# Shaping a minibinder for a DNA methyltransferase

The target is a site-specific, adenine-specific DNA methyltransferase, an enzyme that methylates adenine within particular DNA sequences. The site is a group of helices and neighboring loops, and the binder is a 70-residue miniprotein with three helices.

Target sequence, possibly a single domain: MGAGSVFLNTDFSRYILADINNDLISLYNIVKLRTEEYVAEARKLFTPENNHPDVYYQFRTEFNQSQDPFRRALLFLYLNRHGYNGLCRYNLRGEFNVPFWSL

Starting binder: MDDDEDDDDEFAAAFSNKDSKKKFIKFLKDLIKLVKKMIKKAPFNPYMRDMFKVLLKKLKKLKKLAEKSQ

Structure prediction before any mutation:
Amino acid sequence: MGAGSVFLNTDFSRYILADINNDLISLYNIVKLRTEEYVAEARKLFTPENNHPDVYYQFRTEFNQSQDPFRRALLFLYLNRHGYNGLCRYNLRGEFNVPFWSL
Amino acid sequence: MDDDEDDDDEFAAAFSNKDSKKKFIKFLKDLIKLVKKMIKKAPFNPYMRDMFKVLLKKLKKLKKLAEKSQ
């Protein structure tokens, strides 16, 4: 029952579809329509010094609280680079919840 | 086989209907294409370019999961 028919991935999939789709659409639009601006801001944000758990969790909190699509798109790229397993994952409250992954 | 360590540990895509699945997969194809362009043409520092390469790998994996979902 667990992995088969009441597959826990089914529960993840319901909220993942709603939340990941919105963030991916926003990322696409920002990168496509505001390419130069996105690159310029990403250079300021994405540095080797920011590959640190304290920075990761601070940015994760900021991402989940931000209402600015541009800022969310910047942080989305960062979080998906440094998060465990690398896949986008959201809880039932729509919050990105991937833990930090070193290396 | 029921609960793993945490309900939030693994991405899996499931869709309310075939049209939503098809639209999501098409969108992922477009996003993958855009990310490939960013990797190829943007004059990034090595760190930022690596971020796009990792994103690309994840998008391809996400697309495969979406194609397999119900």
């Amino acid at each position: 029952m667990g992995a088969g028919s009441v597959f826990l991935n089914t529960d993840f999939s319901r909220y993942i579809l709603a939340d990941i789709n919105n963030d991916l659409i926003s990322l696409y639009n920002i990168v496509k329509l505001r390419t130069e601006e996105y690159v310029a801001e990403a250079r300021k944000l994405f540095t080797p010094e920011n590959n640190h758990p304290d920075v990761y969790y601070q940015f994760r909190t900021e991402f989940n609280q931000s209402q600015d699509p541009f800022r969310r798109a910047l942080l989305f790229l960062y979080l998906n680079r440094h998060g465990y397993n690398g896949l986008c994952r959201y809880n039932l409250r729509g919050e990105f919840n991937v833990p930090f992954w070193s290396l | 086989m029921d609960d793993d360590e945490d309900d939030d540990d693994e991405f899996a895509a499931a869709f309310s209907n075939k049209d939503s699945k098809k639209k999501f997969i098409k969108f992922l194809k477009d996003l993958i294409k855009l990310v490939k362009k960013m990797i190829k043409k943007a004059p990034f520092n090595p760190y930022m370019r690596d971020m796009f390469k990792v994103l690309l790998k994840k998008l391809k994996k996400l697309k495969k999961l979406a194609e397999k979902s119900q």

Every structure and binding effect here comes from computer prediction, not from measurement. All mutations are in the binder. Each mutant is built from and compared with the running best, initially the starting binder.

## D7A and L65F

Binder D7, in a loop, has no lasting target contact, while L65 in helix 3 grazes target L87. What happens with alanine and phenylalanine here?

Predicted binding is about the same, and neither mutation is kept. The binder shifts, but neither new residue holds a contact, suggesting that both lie outside the core interface.

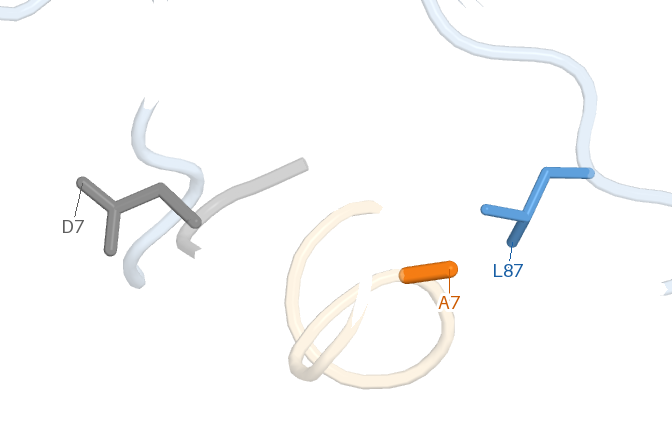
D7A near target L87, with the old binder overlaid on the new pose, the old side chain gray, the new one orange and target residues blue. Dashes in these pictures mark polar contacts in a single prediction; the description keeps to bonds found in a majority of the models.

## F27G and L34T

In binder helix 2, F27 lies against target L24, I25 and Y28, and L34 against target Y28, V31 and K32. How do glycine and threonine compare?

The mutant is predicted to bind far worse and is dropped. It has no reliable placement on the target. Both mutations remove hydrophobic surface, and glycine can weaken a helix, though their shares of the loss are unknown.

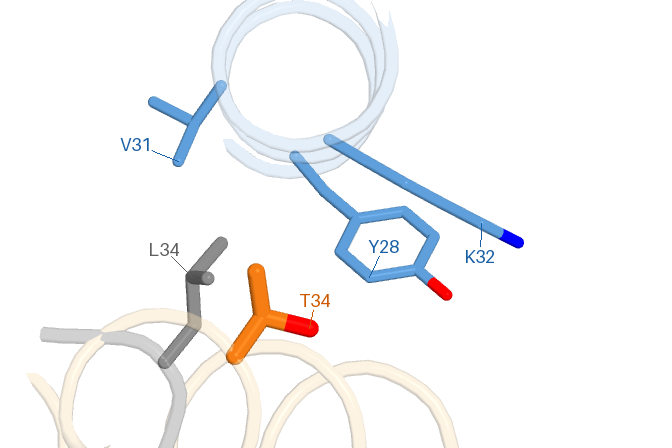
L34T with target Y28, V31 and K32.

## D9E and Y47S

Binder D9 in helix 1 forms a salt bridge with target R89. Y47 in helix 3 meets target F46, T47 and P48 and hydrogen-bonds to target H82. What follows from glutamate and serine?

This pair is predicted to bind worse and is discarded. Its docking is uncertain. Glutamate preserves the charge, so losing the aromatic ring seems the likelier cause.

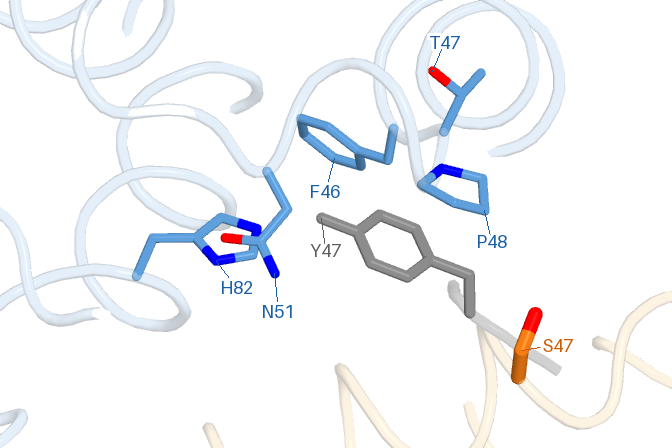
Y47S overlaid on the earlier pose, with target F46, T47, P48 and H82.

## F24H and P43G

Binder F24 in helix 2 rests against target N21 and L24, and the backbone of loop residue P43 hydrogen-bonds to target R43. What do histidine and glycine do?

Predicted binding is far worse, so both are rejected. No dependable pose emerges. A more polar ring may suit the target leucine poorly, and glycine may loosen the loop.

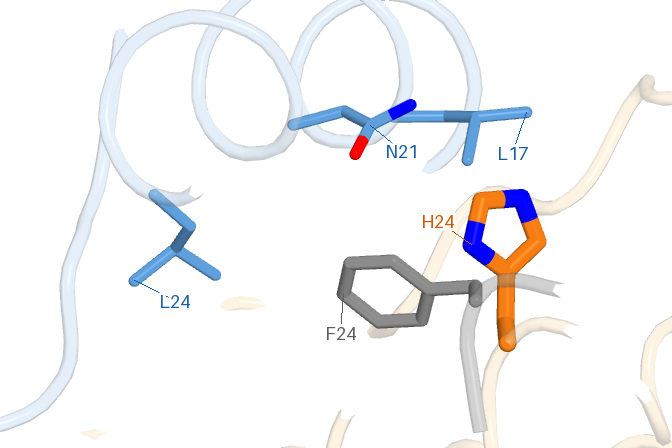
F24H overlaid on the earlier pose, with target L17, N21 and L24.

## D7E and F24V

Binder D7 makes no stable contact, whereas F24 covers target N21 and L24. How does the binder fare with glutamate and valine?

It is predicted to bind worse, and the mutant is set aside. Its position is unresolved. Since D7E is conservative, suspicion falls on valine, which is shorter than phenylalanine and less comfortable in a helix.

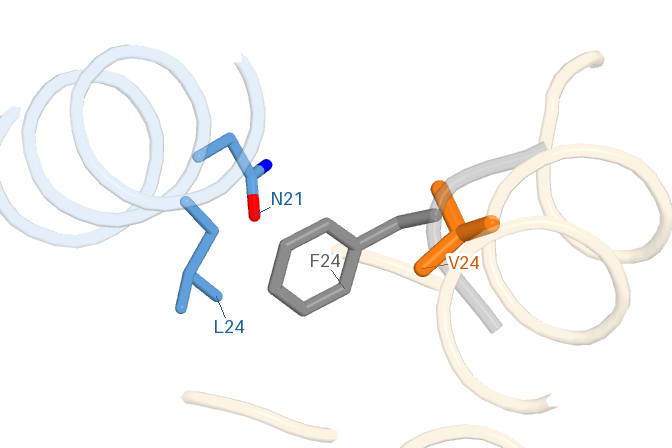
F24V with target N21 and L24.

## D30P and L65E

Binder D30 in helix 2 brushes target Y28, and L65 just reaches target L87. What is the effect of proline and glutamate?

The prediction is for worse binding, and neither stays. The complex cannot be placed with confidence. Little direct contact is at stake, but proline may distort the helix carrying binder F27, L31 and L34.

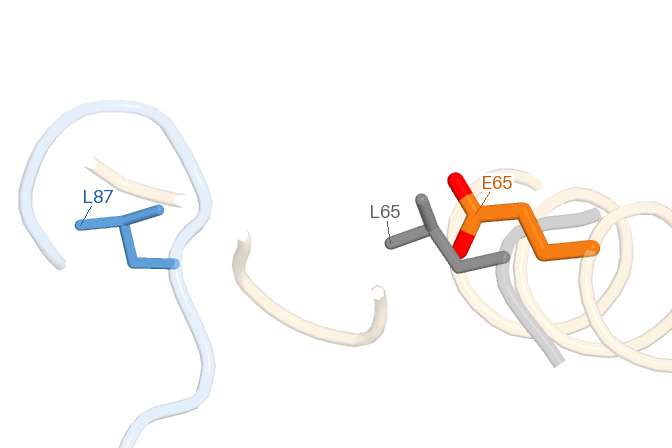
L65E with target L87.

## L31F and K58I

Binder L31 in helix 2 touches target L24 and Y28. K58 in helix 3 lies along target N80 and G86, hydrogen-bonding to their backbones. How do phenylalanine and isoleucine perform?

This mutant is predicted to bind better and becomes the running best. In a shifted pose, binder F31 keeps the old contacts and adds target L27, while I58 rests on target N80 without the hydrogen bonds. Fuller hydrophobic packing may explain the gain, but neither mutation can take sole credit.

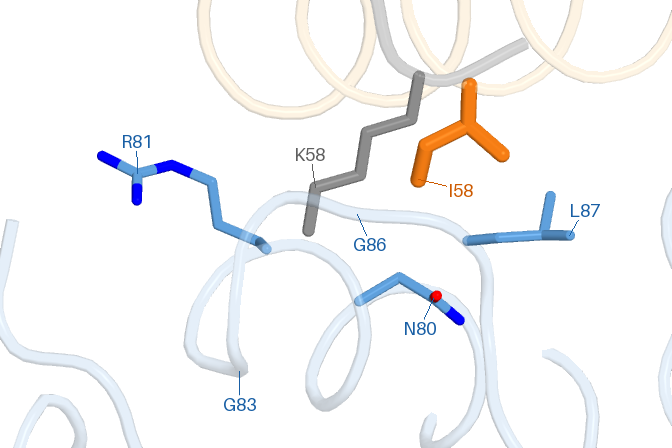
K58I with target N80, G86 and L87.

## Y47F and I58V

Binder Y47 now touches target F46 and T47, hydrogen-bonding to the target's T47 backbone and H82. Binder I58 meets target N80. What comes of removing a hydroxyl from one and a methyl from the other?

The mutant is predicted to bind far worse and is abandoned. Binder F47 contacts target R43 and F46 without hydrogen bonds, and V58 still reaches target N80. The pose moves, and binder M48 and M51 lose contacts, so the cost may lie in how helix 3 sits.

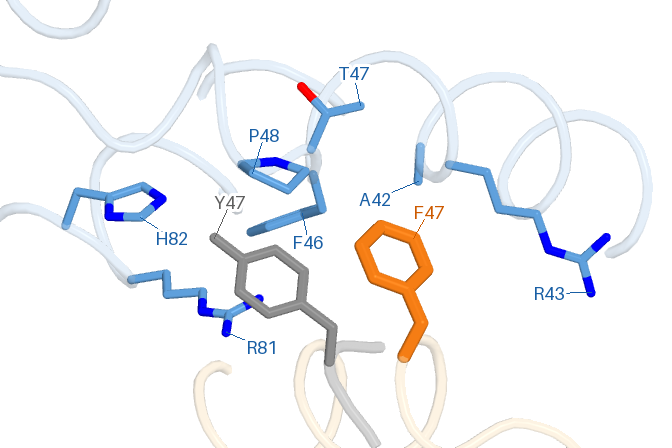
Y47F with target R43, F46, T47 and H82.

## M51G

Binder M51 in helix 3 presses against target F46, L77 and R81. What happens without its side chain?

The binder is predicted to bind better, making this the running best. G51 only skims those residues, but binder L34 and M38 regain contacts with target V31 and T35, and binder N45 hydrogen-bonds to the target F46 backbone. Less bulk may let the helices settle. Binder Y47 loses its hydrogen bonds, so they appear dispensable here.

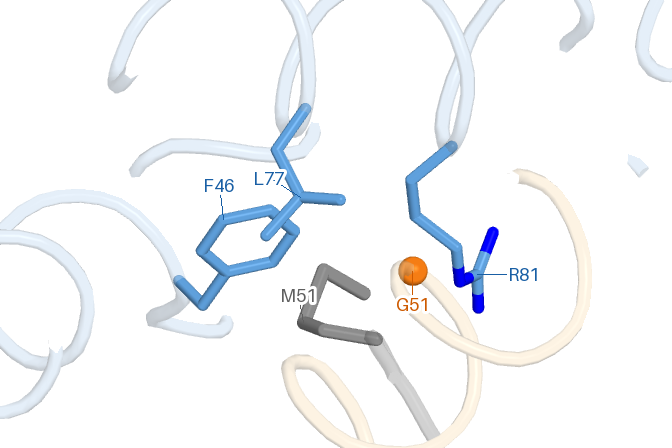
M51G with target F46, L77 and R81.

## F15M and L34F

Binder loop residue F15 touches target L17, and L34 contacts target Y28, V31 and K32. How do methionine and phenylalanine fit?

Worse binding is predicted, and the running best stands. The pose shifts, binder M15 holds no contact, and F34 keeps the leucine's partners. Either the lost contact or crowding by the new ring could be responsible.

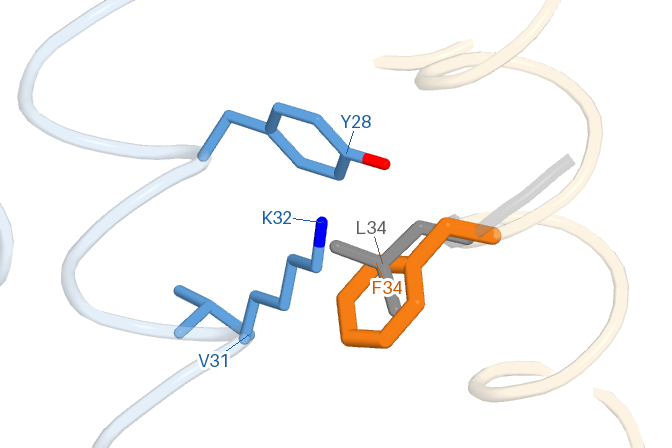
L34F with target Y28, V31 and K32.

## G51A and L62Y

Binder G51 lightly contacts target F46, L77 and R81, and L62 in helix 3 meets target I20. What do alanine and tyrosine change?

Predicted binding stays about level, so neither is adopted. Binder A51 packs more fully, and Y62 retains target I20 while hydrogen-bonding to the target C88 backbone. Binder I58 loses its contact with target C88, perhaps offsetting these additions.

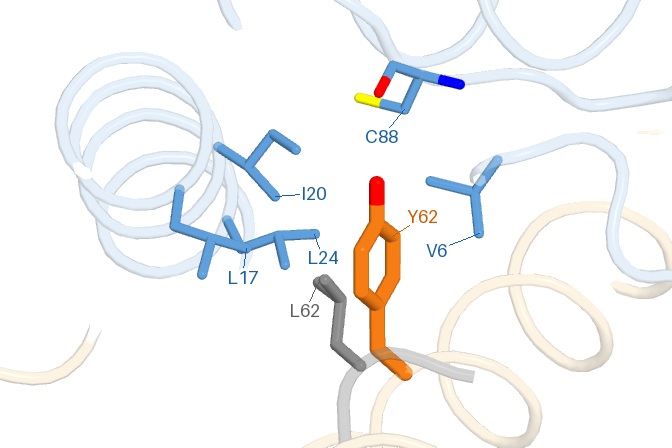
L62Y with target I20 and C88.

## F31M

Binder F31 sits against target L24, L27 and Y28. How does methionine compare?

It is predicted to bind about equally, and phenylalanine stays. M31 reaches the same residues, suggesting that this pocket needs hydrophobic reach more than a ring.

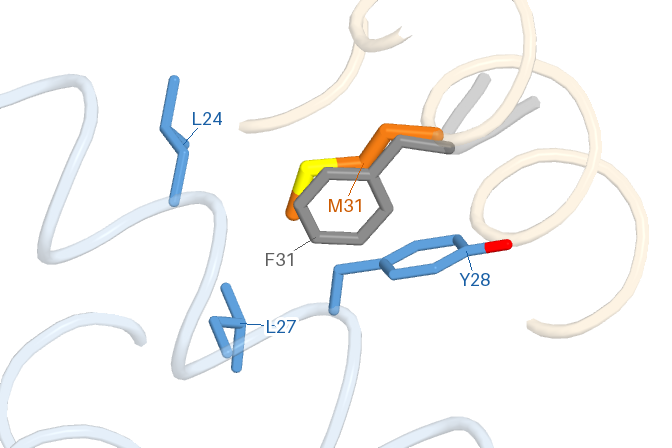
F31M with target L24, L27 and Y28.

## I58Y

Binder I58 contacts target N80 and C88. What does tyrosine do here?

Predicted binding hardly changes, and isoleucine remains. Y58 trades target N80 for target I20 and hydrogen-bonds to the target C88 backbone, while binder N45 loses its hydrogen bond. The gains and losses may cancel.

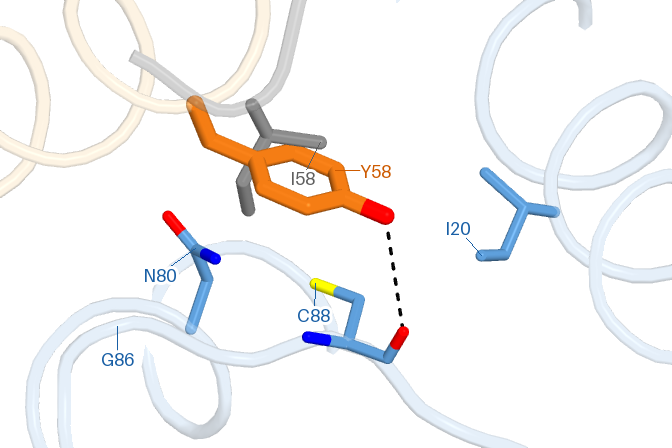
I58Y with target I20, N80 and C88.

## E10S and M48E

Binder E10 in helix 1 has no persistent contact. M48 in helix 3 lies against target V39, A42, R43 and F46. What results from serine and glutamate?

The pair is predicted to bind worse and is not kept. In a shifted pose, binder S10 grazes target S13, and E48 forms a salt bridge with target R43 but leaves target V39 and A42. The bridge probably cannot repay placing a charge in a largely hydrophobic pocket.

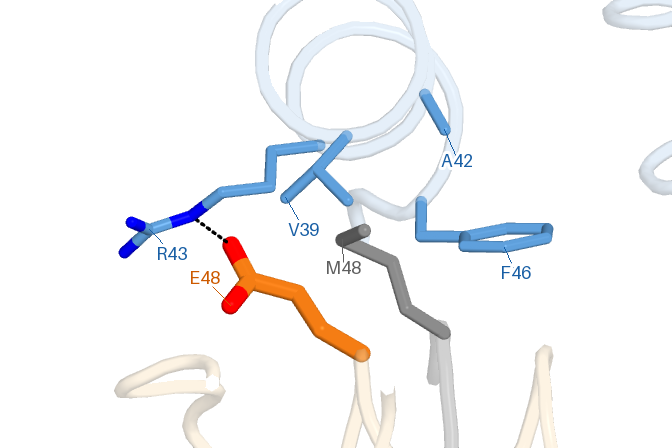
M48E with target V39, A42, R43 and F46.

## D6F and M48L

Binder loop residue D6 has no regular target partner, while M48 contacts target V39, A42, R43 and F46. How do phenylalanine and leucine fare?

The mutant is predicted to bind better and takes over as the running best. Binder F6 makes no steady contact, and L48 keeps target V39, A42 and F46. As the pose shifts, binder V54 gains contact with target R81, and binder D50 loses its salt bridge to it. Leucine may fit more snugly, though an indirect effect of D6F is possible.

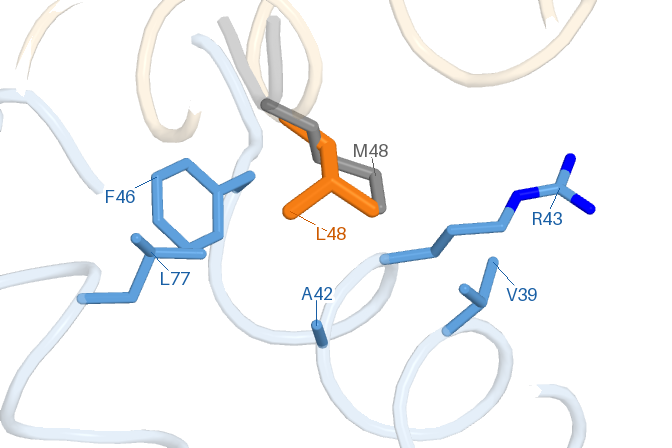
M48L with target V39, A42, R43 and F46.

## E10A

Binder E10 now touches and hydrogen-bonds to target S13. What happens with alanine?

The binder is predicted to bind about as well, and E10 stays. The pose shifts, and A10 hydrogen-bonds to target S13 through the backbone, so the glutamate side chain seems unnecessary.

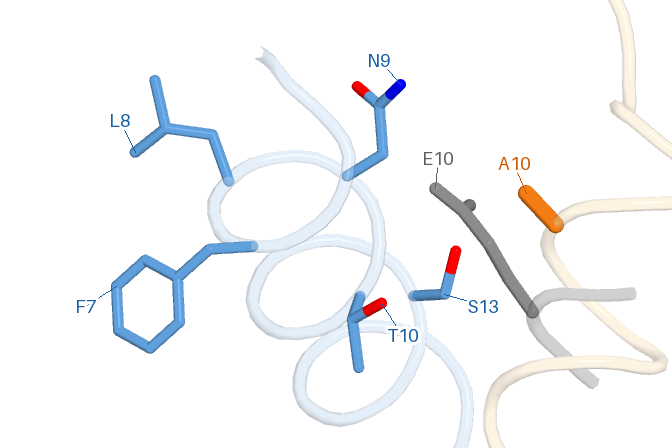
E10A with target F7, L8 and S13.

## The overall best design

The best design carries D6F, L31F, M48L, M51G and K58I. It is predicted to bind far better than the start, with a confidently modelled interface.

Its sequence: MDDDEFDDDEFAAAFSNKDSKKKFIKFLKDFIKLVKKMIKKAPFNPYLRDGFKVLLKILKKLKKLAEKSQ

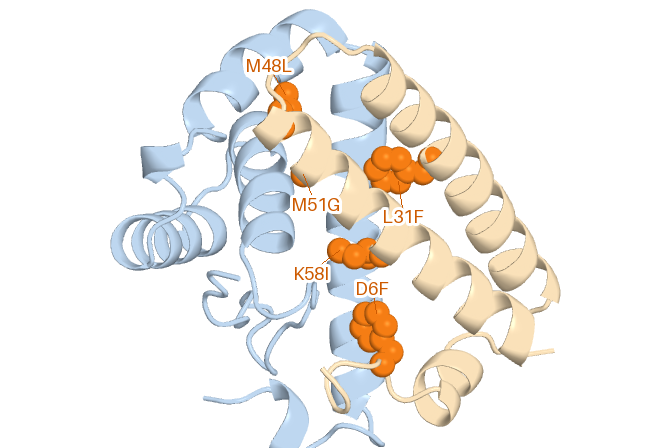
The final complex, with the target pale blue, the binder pale orange and side chains that differ from the start as orange spheres.

## What this target wants

The predictions favor hydrophobic faces on binder helices 2 and 3. In helix 2, binder F24, F27, F31, L34 and M38 follow the target from N21 to T35, and methionine serves about equally at 31.

In helix 3, they favor a nonpolar residue such as leucine at binder 48, facing target V39, A42 and F46, with tyrosine retained at 47. Glycine beats methionine at binder 51, and isoleucine or tyrosine suits 58. Binder F52, L55 and L59 add packing but are not varied.

The predictions argue against shrinking the helix 2 hydrophobes or making them polar, putting proline in that helix, and placing a charge at binder 48, although each warning rests on paired mutations. New hydrogen bonds or salt bridges do not by themselves ensure better predicted binding, and the overall fit of the helices appears to matter more.